Client: The target is the flagellar protein FliT from Enterobacterales: MDNDVMALIDELLISNAKLRQQANAGEWDVFLDESVAYTMGMRTLCDIDLSQLAQHNKTSVSARLATLLENDALLTRAIQGRLSTISTELSAMRKTSSVAKSYTAV

The starting nanobody is: QVQLQESGGGLVQPGGSLRLSCAASGFTFSSYAMYWVRQAPEKGLEWVSTIFAKTGSAYYKDSVKGRFTVSRDNAKNTLYLQMNSLKPEDAAQYYCARAGKSEDTGNAVFYRGQGTQVTVSS

This is the structural model for those sequences.
């Protein structure tokens, strides 16, 4: 269990760094394909009972997990920033479309 | 060449059972964690279950815990999903998957088969 958890966290750290790079570059096709593995790994990690880790591994796992959670927050901010940009563009389009819809009612 | 081929889907009544199989080839099956994912019409891919290679530890989406059991037979390069107490919301195309890094590029990659359909009719 402890080796599986550490290996999973290390894989997620690598995947997170690549996903952040892809999000910042706007490479969405590659991002979507690779994000599936990241999401599955994160969901798996959330289901693991970490209280059963051996005491001598606890510091190492805790350090890795803290880094992963920080990087996950950075990934979330990169995605939200991109979505906010897209939402602003869509809102501008909706205002143009809303004028057309006003003429047709409802 | 990584190849995954799912089978065992079908039509079942609510409360029924199905056992899905996934034949794997083109990689060292016993070295990789394996996943089950599913996709309902007009929905994205949904994680169902994970089984680790080394420990064989299994993890499940909350809504399937206690009903689904993932297992693997490394001698046969086969992954299984036993699905009991099936509900209409379990109806989906089911895929087995391997995640990991491409040896050529180091990019994270996601391999899956063509899937097998599970239909739950009331």
């Amino acid at each position: 269990m402890d080796n599986d958890v550490m290996a999973l966290i290390d894989e997620l750290l690598i995947s997170n760094a690549k996903l952040r790079q892809q999000a910042n570059a706007g490479e969405w096709d590659v991002f979507l394909d690779e994000s599936v593995a990241y999401t599955m790994g994160m969901r798996t990690l959330c289901d693991i009972d970490l209280s059963q880790l051996a005491q001598h591994n606890k510091t190492s796992v805790s350090a890795r997990l803290a880094t992963l959670l920080e990087n996950d927050a950075l990934l979330t901010r990169a995605i939200q920033g991109r979505l906010s940009t897209i939402s602003t563009e869509l809102s501008a389009m909706r205002k143009t479309s809303s004028v057309a819809k006003s003429y047709t009612a409802v | 060449q990584v190849q995954l081929q799912e089978s065992g889907g079908g039509l079942v009544q609510p409360g029924g059972s199905l056992r899905l199989s996934c034949a794997a080839s083109g990689f060292t099956f016993s070295s990789y964690a394996m996943y089950w994912v599913r996709q309902a019409p007009e929905k994205g891919l949904e994680w169902v279950s994970t089984i680790f290679a080394k420990t064989g530890s299994a993890y499940y989406k909350d809504s399937v815990k206690g009903r689904f059991t993932v297992s693997r037979d490394n001698a046969k390069n086969t992954l299984y999903l036993q699905m009991n107490s099936l509900k209409p919301e379990d109806a989906a195309q089911y895929y087995c998957a391997r995640a990991g890094k491409s040896e050529d590029t180091g990019n994270a990659v996601f391999y899956r088969g063509q899937g097998t359909q599970v239909t739950v009719s009331s």

Where does it sit?

Consultant: On a largely helical surface. With each chain numbered sequentially, binder Y35, V37, W47 and F110 surround target M40, and binder L45 meets target V36. CDR2 covers target D4, L8, T44, D47 and I48. All structures and binding effects here are computed, with none tested experimentally. Each variant is compared with the reference, the best design so far.

Client: What does A108K in CDR3 do?

Consultant: It gives a large predicted gain and becomes the reference. Alanine only grazes target S15, K18 and E34, whereas lysine forms a salt bridge with target D33. The pose also shifts, bringing binder S102 against target E11 and I14, so the charge pair may be only part of the benefit.

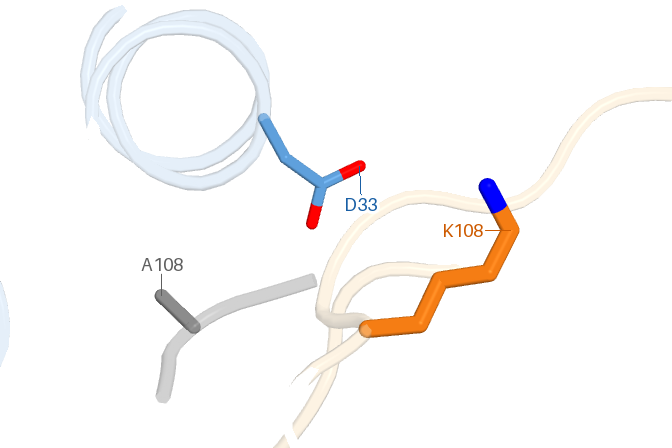
A108K near target D33, with the old binder laid onto the new pose, the old side chain gray, the new orange and the target's residues blue. Dashes in these pictures mark polar contacts in a single prediction; the text follows the consensus of the predictions, so the two can differ.

Client: And T55R in CDR2?

Consultant: It is inferior by the score. Threonine rests against target D4 and hydrogen bonds to it, while arginine merely brushes target M1 and D4. Binder V109 and F110 also lose backbone hydrogen bonds to target D33. A short, well-placed hydroxyl seems to suit D4 better than a long side chain of opposite charge.

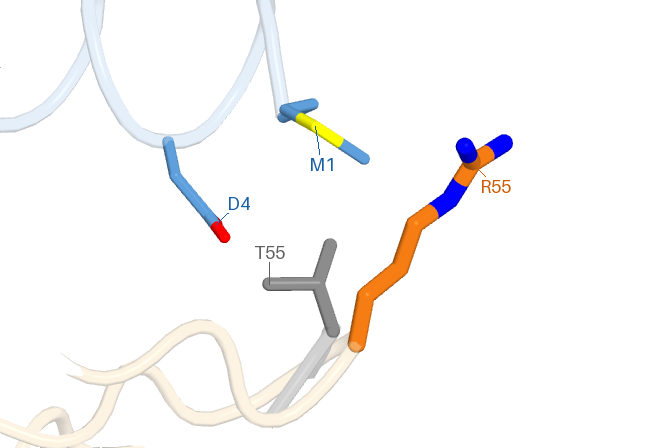
T55R beside target M1 and D4.

Client: What about S57F/S102Y, in CDR2 and CDR3?

Consultant: A large predicted loss. In the reference, binder S57 lies at the edge of target D4, and S102 hydrogen bonds to target E11 and touches I14. The variant has no reliable pose. The rings may be too bulky, but neither mutation can be blamed alone.

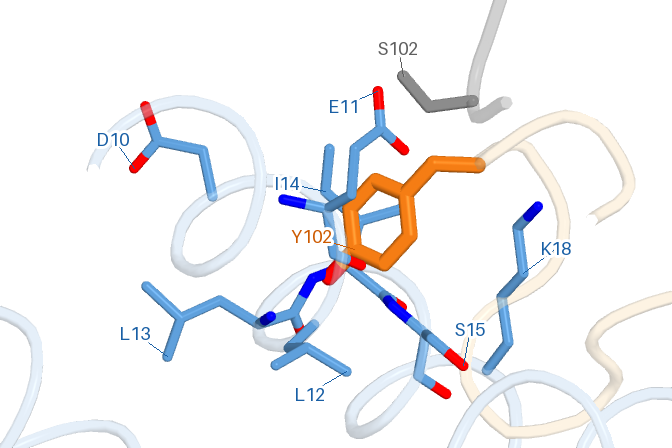
S102Y laid onto the earlier pose, near target E11, I14, S15 and K18.

Client: How does K101Y in CDR3 fare?

Consultant: It is far less likely to bind, by the model. Lysine makes only marginal contact with target E11, and the tyrosine variant cannot be placed with confidence. The contacts do not explain so large a drop.

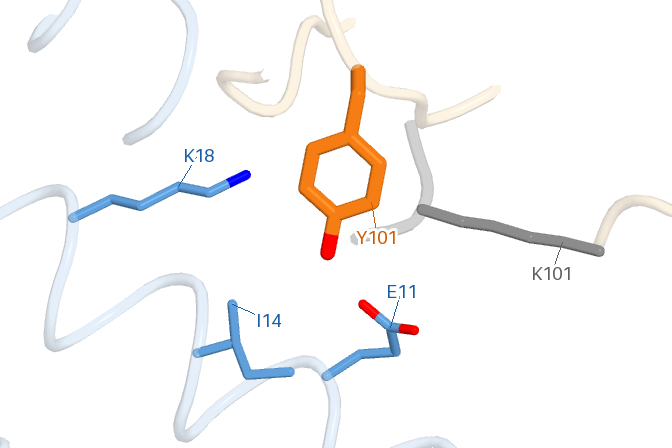
K101Y laid onto the earlier pose, with target E11, I14 and K18.

Client: And F110L, further along CDR3?

Consultant: It scores far below the reference. Phenylalanine lies against target V36 and A37, its backbone hydrogen bonded to target D33. No dependable pose emerges with leucine, which suggests that this hydrophobic patch needs the broad ring.

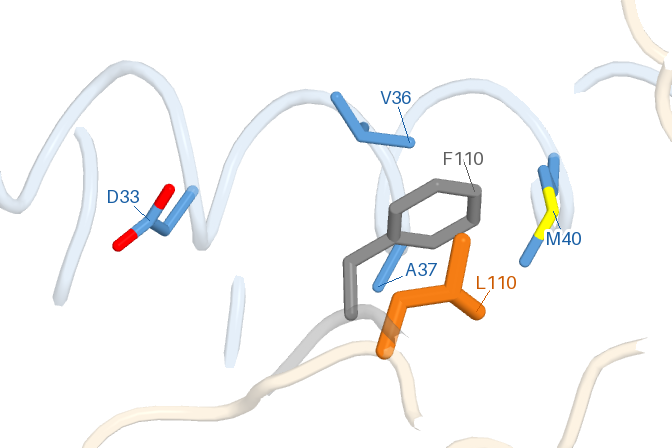
F110L with target D33, V36, A37 and M40.

Client: What happens with Y59L in CDR2?

Consultant: The predicted loss is large. Tyrosine spans target T44, D47 and I48, and with leucine the binder's placement becomes uncertain. A shorter, branched side chain probably cannot cover this partly polar surface.

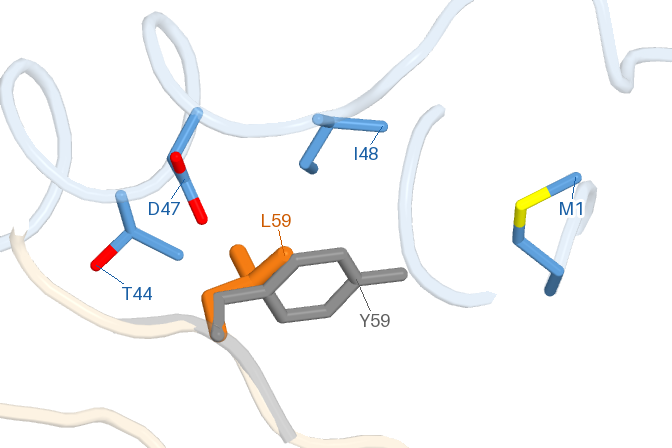
Y59L laid onto the earlier pose, near target M1, T44, D47 and I48.

Client: What about A33I in CDR1?

Consultant: It is more likely to bind, by the model, and joins A108K in the reference. Alanine has no stable contact, whereas isoleucine reaches target A7 and L8, plausibly filling a hydrophobic gap. The pose shifts: binder Y35 gains a hydrogen bond to target E11 and F52 meets target M1, while binder S102 leaves target I14.

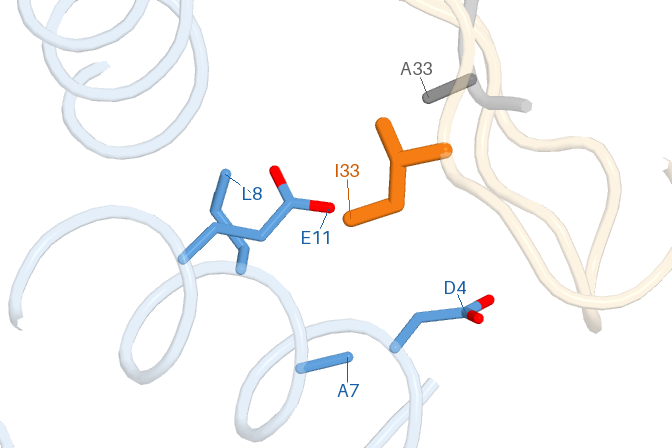
A33I among target D4, A7, L8 and E11.

Client: And N107Q in CDR3?

Consultant: It is far inferior by the score. Asparagine hydrogen bonds to target K18, which glutamine hardly touches. Hydrogen bonds from binder Y35 to target E11 and from binder K54 to target D4 also disappear. The longer side chain may unsettle the wider interface.

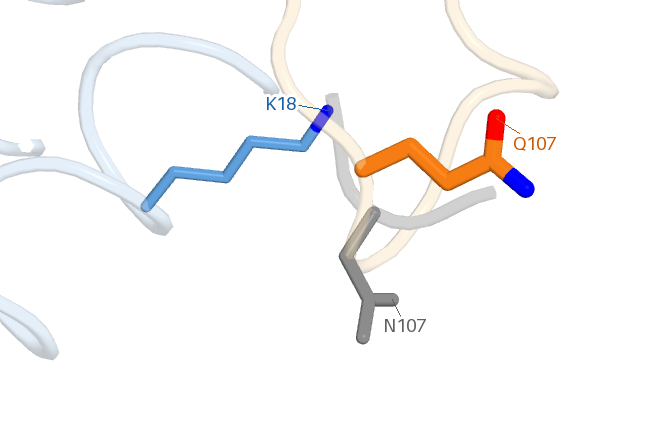
N107Q beside target K18.

Client: How does F52H in CDR2 compare?

Consultant: The model makes it much less likely to bind. Phenylalanine nestles among target M1, D4, L8 and I48, while histidine yields no trustworthy pose. A smaller, more polar ring presumably suits these mostly hydrophobic neighbors poorly.

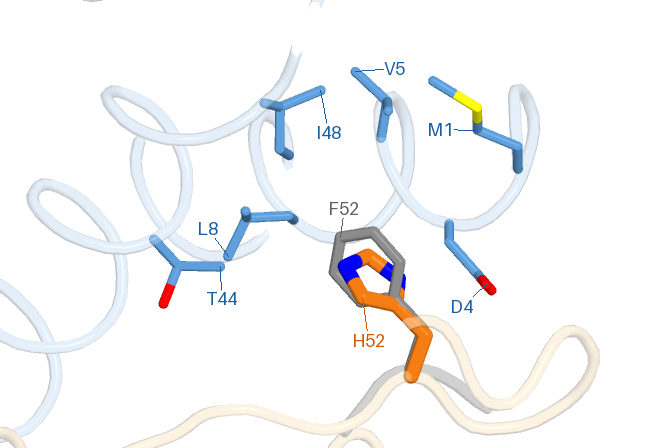
F52H among target M1, D4, L8, T44 and I48.

Client: What of Y35L/K54A, across CDR1 and CDR2?

Consultant: Together they bring a large predicted loss. Binder Y35 hydrogen bonds to target E11 and leans on M40, while binder K54 lies against target D4 and bonds to it through the backbone. Leucine lacks tyrosine's hydroxyl, but with two mutations and no settled pose, the cause stays open.

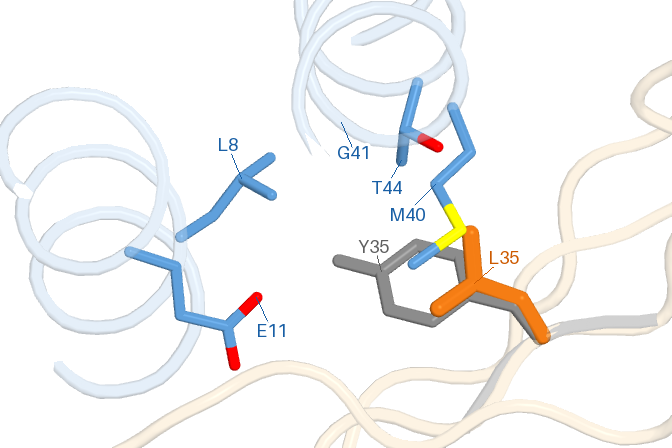
Y35L laid onto the earlier pose, near target L8, E11, M40 and T44.

Client: And A53E in CDR2?

Consultant: That is a predicted loss. Alanine skims target D4, and glutamate finds no lasting partner. Binder K54 loses its backbone bond to D4, and F52 leaves target M1 and I48. Repulsion between the two acids could be displacing the loop.

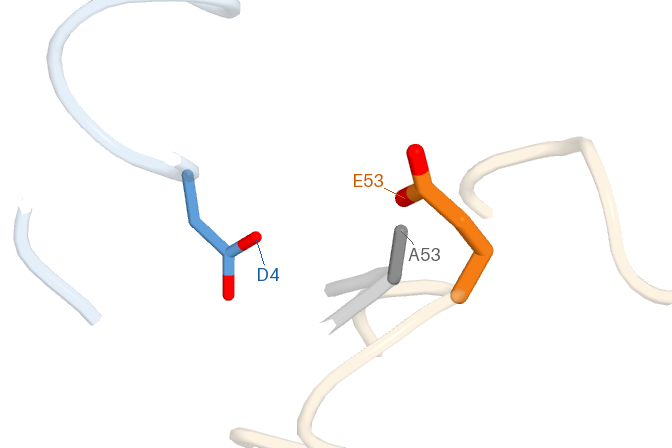
A53E beside target D4.

Client: What does N107S/K108A do in CDR3?

Consultant: It is superior by the score, and both mutations carry forward. Serine gives up the hydrogen bond to target K18. Binder K108 by now only grazes target E34, whereas the restored alanine sits against target I14 and K18 and bonds to K18 through its backbone. Binder K101 also reaches I14. Smaller residues may let the loop settle closer, though neither mutation is isolated here.

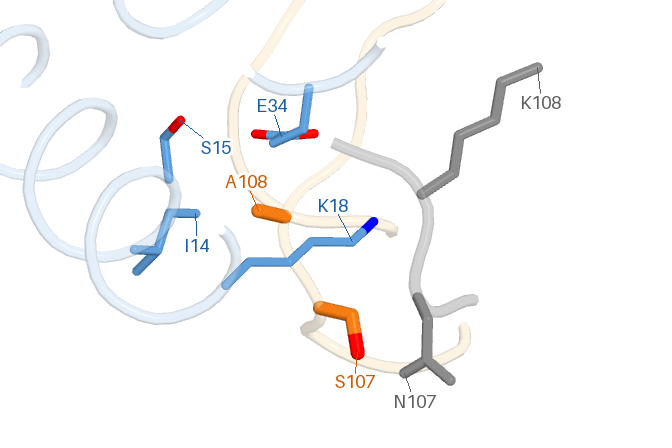
N107S/K108A near target I14, S15, K18 and E34, with the old binder laid onto the new pose.

Client: How about T55Y in CDR2?

Consultant: It falls far below the new reference by the score. Threonine hydrogen bonds to target D4 through both side chain and backbone, while tyrosine keeps only the contact with target M1. As with arginine, a large replacement appears to spoil the close fit at D4.

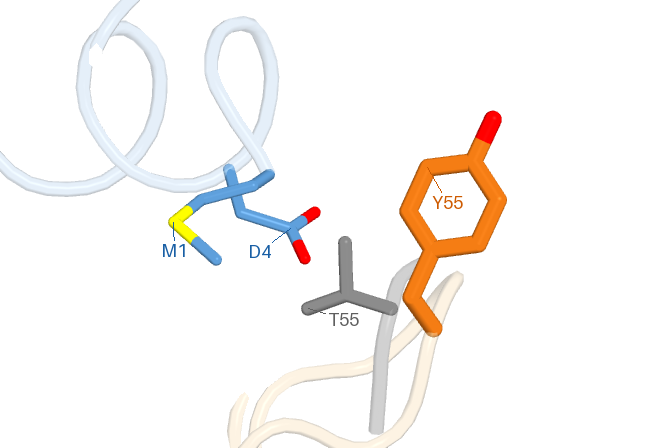
T55Y with target M1 and D4.

Client: And A53N/Y59S, both in CDR2?

Consultant: This pair is much less likely to bind, by the model. Asparagine, like alanine, scarcely meets target D4. Serine hydrogen bonds to target D47 but gives up tyrosine's contacts with target T44 and I48. Lost coverage would agree with Y59L, although A53N may contribute.

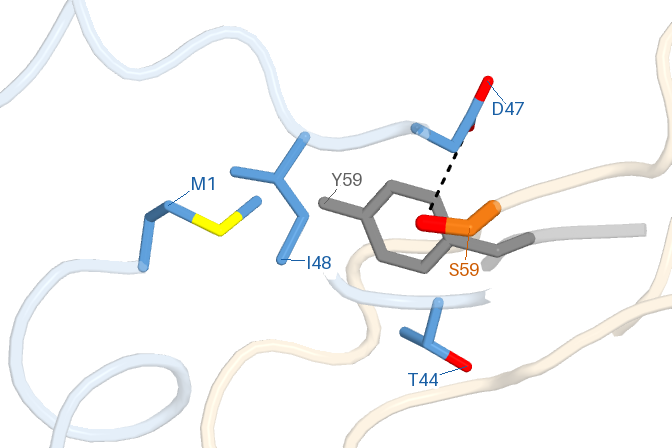
Y59S near target M1, T44, D47 and I48.

Client: What about F110R in CDR3?

Consultant: A large loss is predicted. Phenylalanine covers target V36, A37 and M40, whereas arginine holds no consistent contact. Binder K101 and A108 also come away from target I14. A charged group seems ill suited to the nonpolar patch.

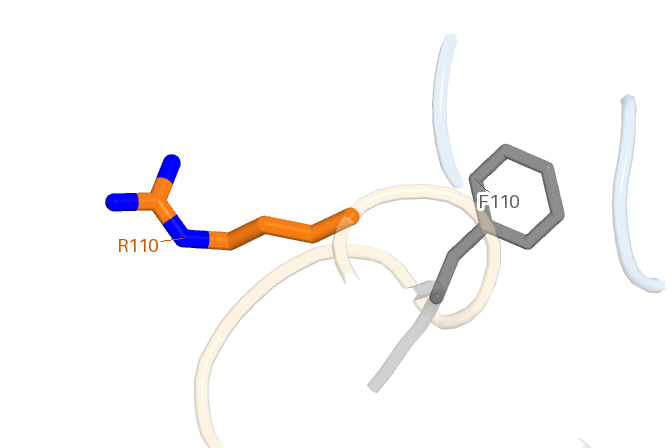
F110R with the old binder laid onto the new pose and no target residue close enough to draw.

Client: And K101A in the same loop?

Consultant: The score is essentially unchanged, so the reference keeps lysine. Contact with target I14 dwindles with alanine, apparently at little cost. That suggests the trouble with K101Y comes from adding the ring more than from removing lysine.

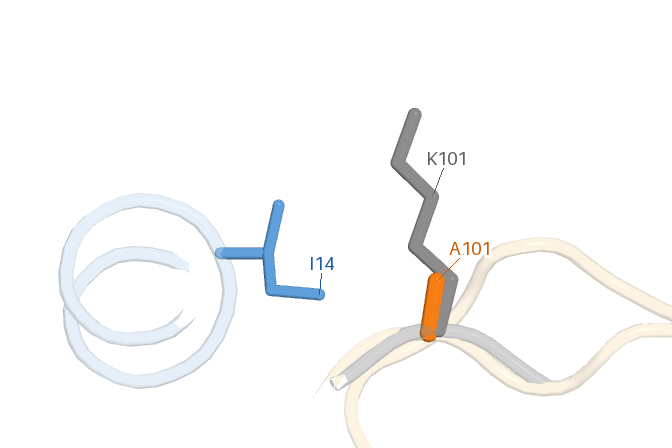
K101A beside target I14.

Client: How does A108P in CDR3 do?

Consultant: By the score, it is far inferior. Proline touches target I14, S15 and K18, but alanine's backbone hydrogen bond to K18 is gone, as is the bond from binder Y35 to target E11. Proline's constrained backbone may reshape the loop.

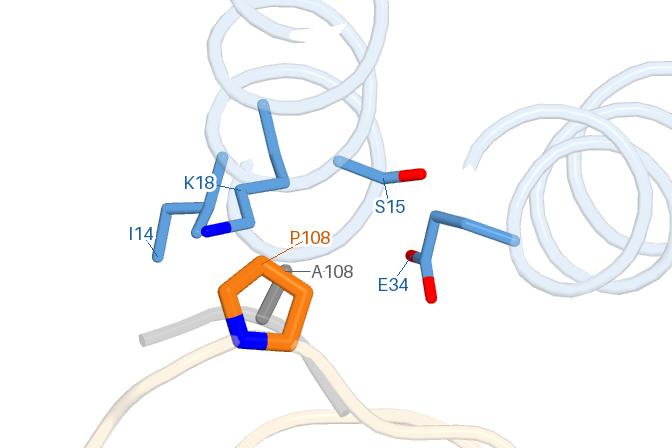
A108P near target I14, S15, K18 and E34.

Client: What about A99W in CDR3?

Consultant: It produces a large predicted loss. Alanine sits just within reach of target E11, A37 and M40, and tryptophan presses against these plus L12 and S15. However, binder I33 loses target A7, Y35 its bond to target E11, and F52 target L8. The ring probably acts as a wedge.

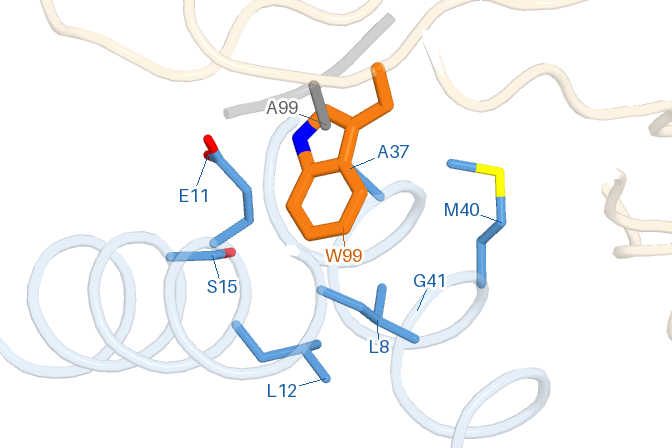
A99W among target E11, L12, S15, A37 and M40.

Client: Which design is best overall?

Consultant: The one carrying A33I/N107S, with position 108 back at alanine. It has a confidently modeled interface and is far more likely to bind than the start, by the model.

Its sequence is: QVQLQESGGGLVQPGGSLRLSCAASGFTFSSYIMYWVRQAPEKGLEWVSTIFAKTGSAYYKDSVKGRFTVSRDNAKNTLYLQMNSLKPEDAAQYYCARAGKSEDTGSAVFYRGQGTQVTVSS

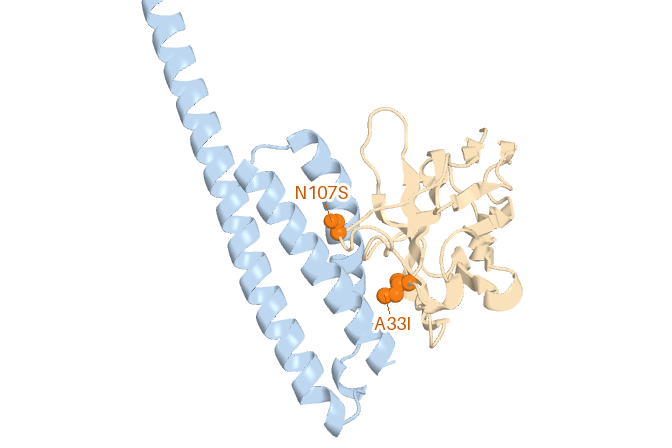
The whole final complex, with the target pale blue, the binder pale orange and side chains that differ from the start as orange spheres.

Client: So what does this target want from a binder?

Consultant: The predictions favor aromatic and hydrophobic coverage: binder F52 over target M1, L8 and I48, Y59 across target T44, D47 and I48, F110 on target V36, A37 and M40, and I33 against target A7 and L8. Framework L45 and W47 add packing, though no variant probes them. Hydrogen bonds accompany this core, from binder T55 to target D4, Y35 to target E11, T50 to target T44, and the A108 backbone to target K18.

They also favor compact residues at binder positions 53, 55 and 99, and the S107 and A108 pair once I33 is present, although lysine at 108 helps in the starting design. They disfavor replacing the interface aromatics, placing an acid beside target D4, glutamine at 107, proline at 108, and bulky rings at 55, 99 or 101.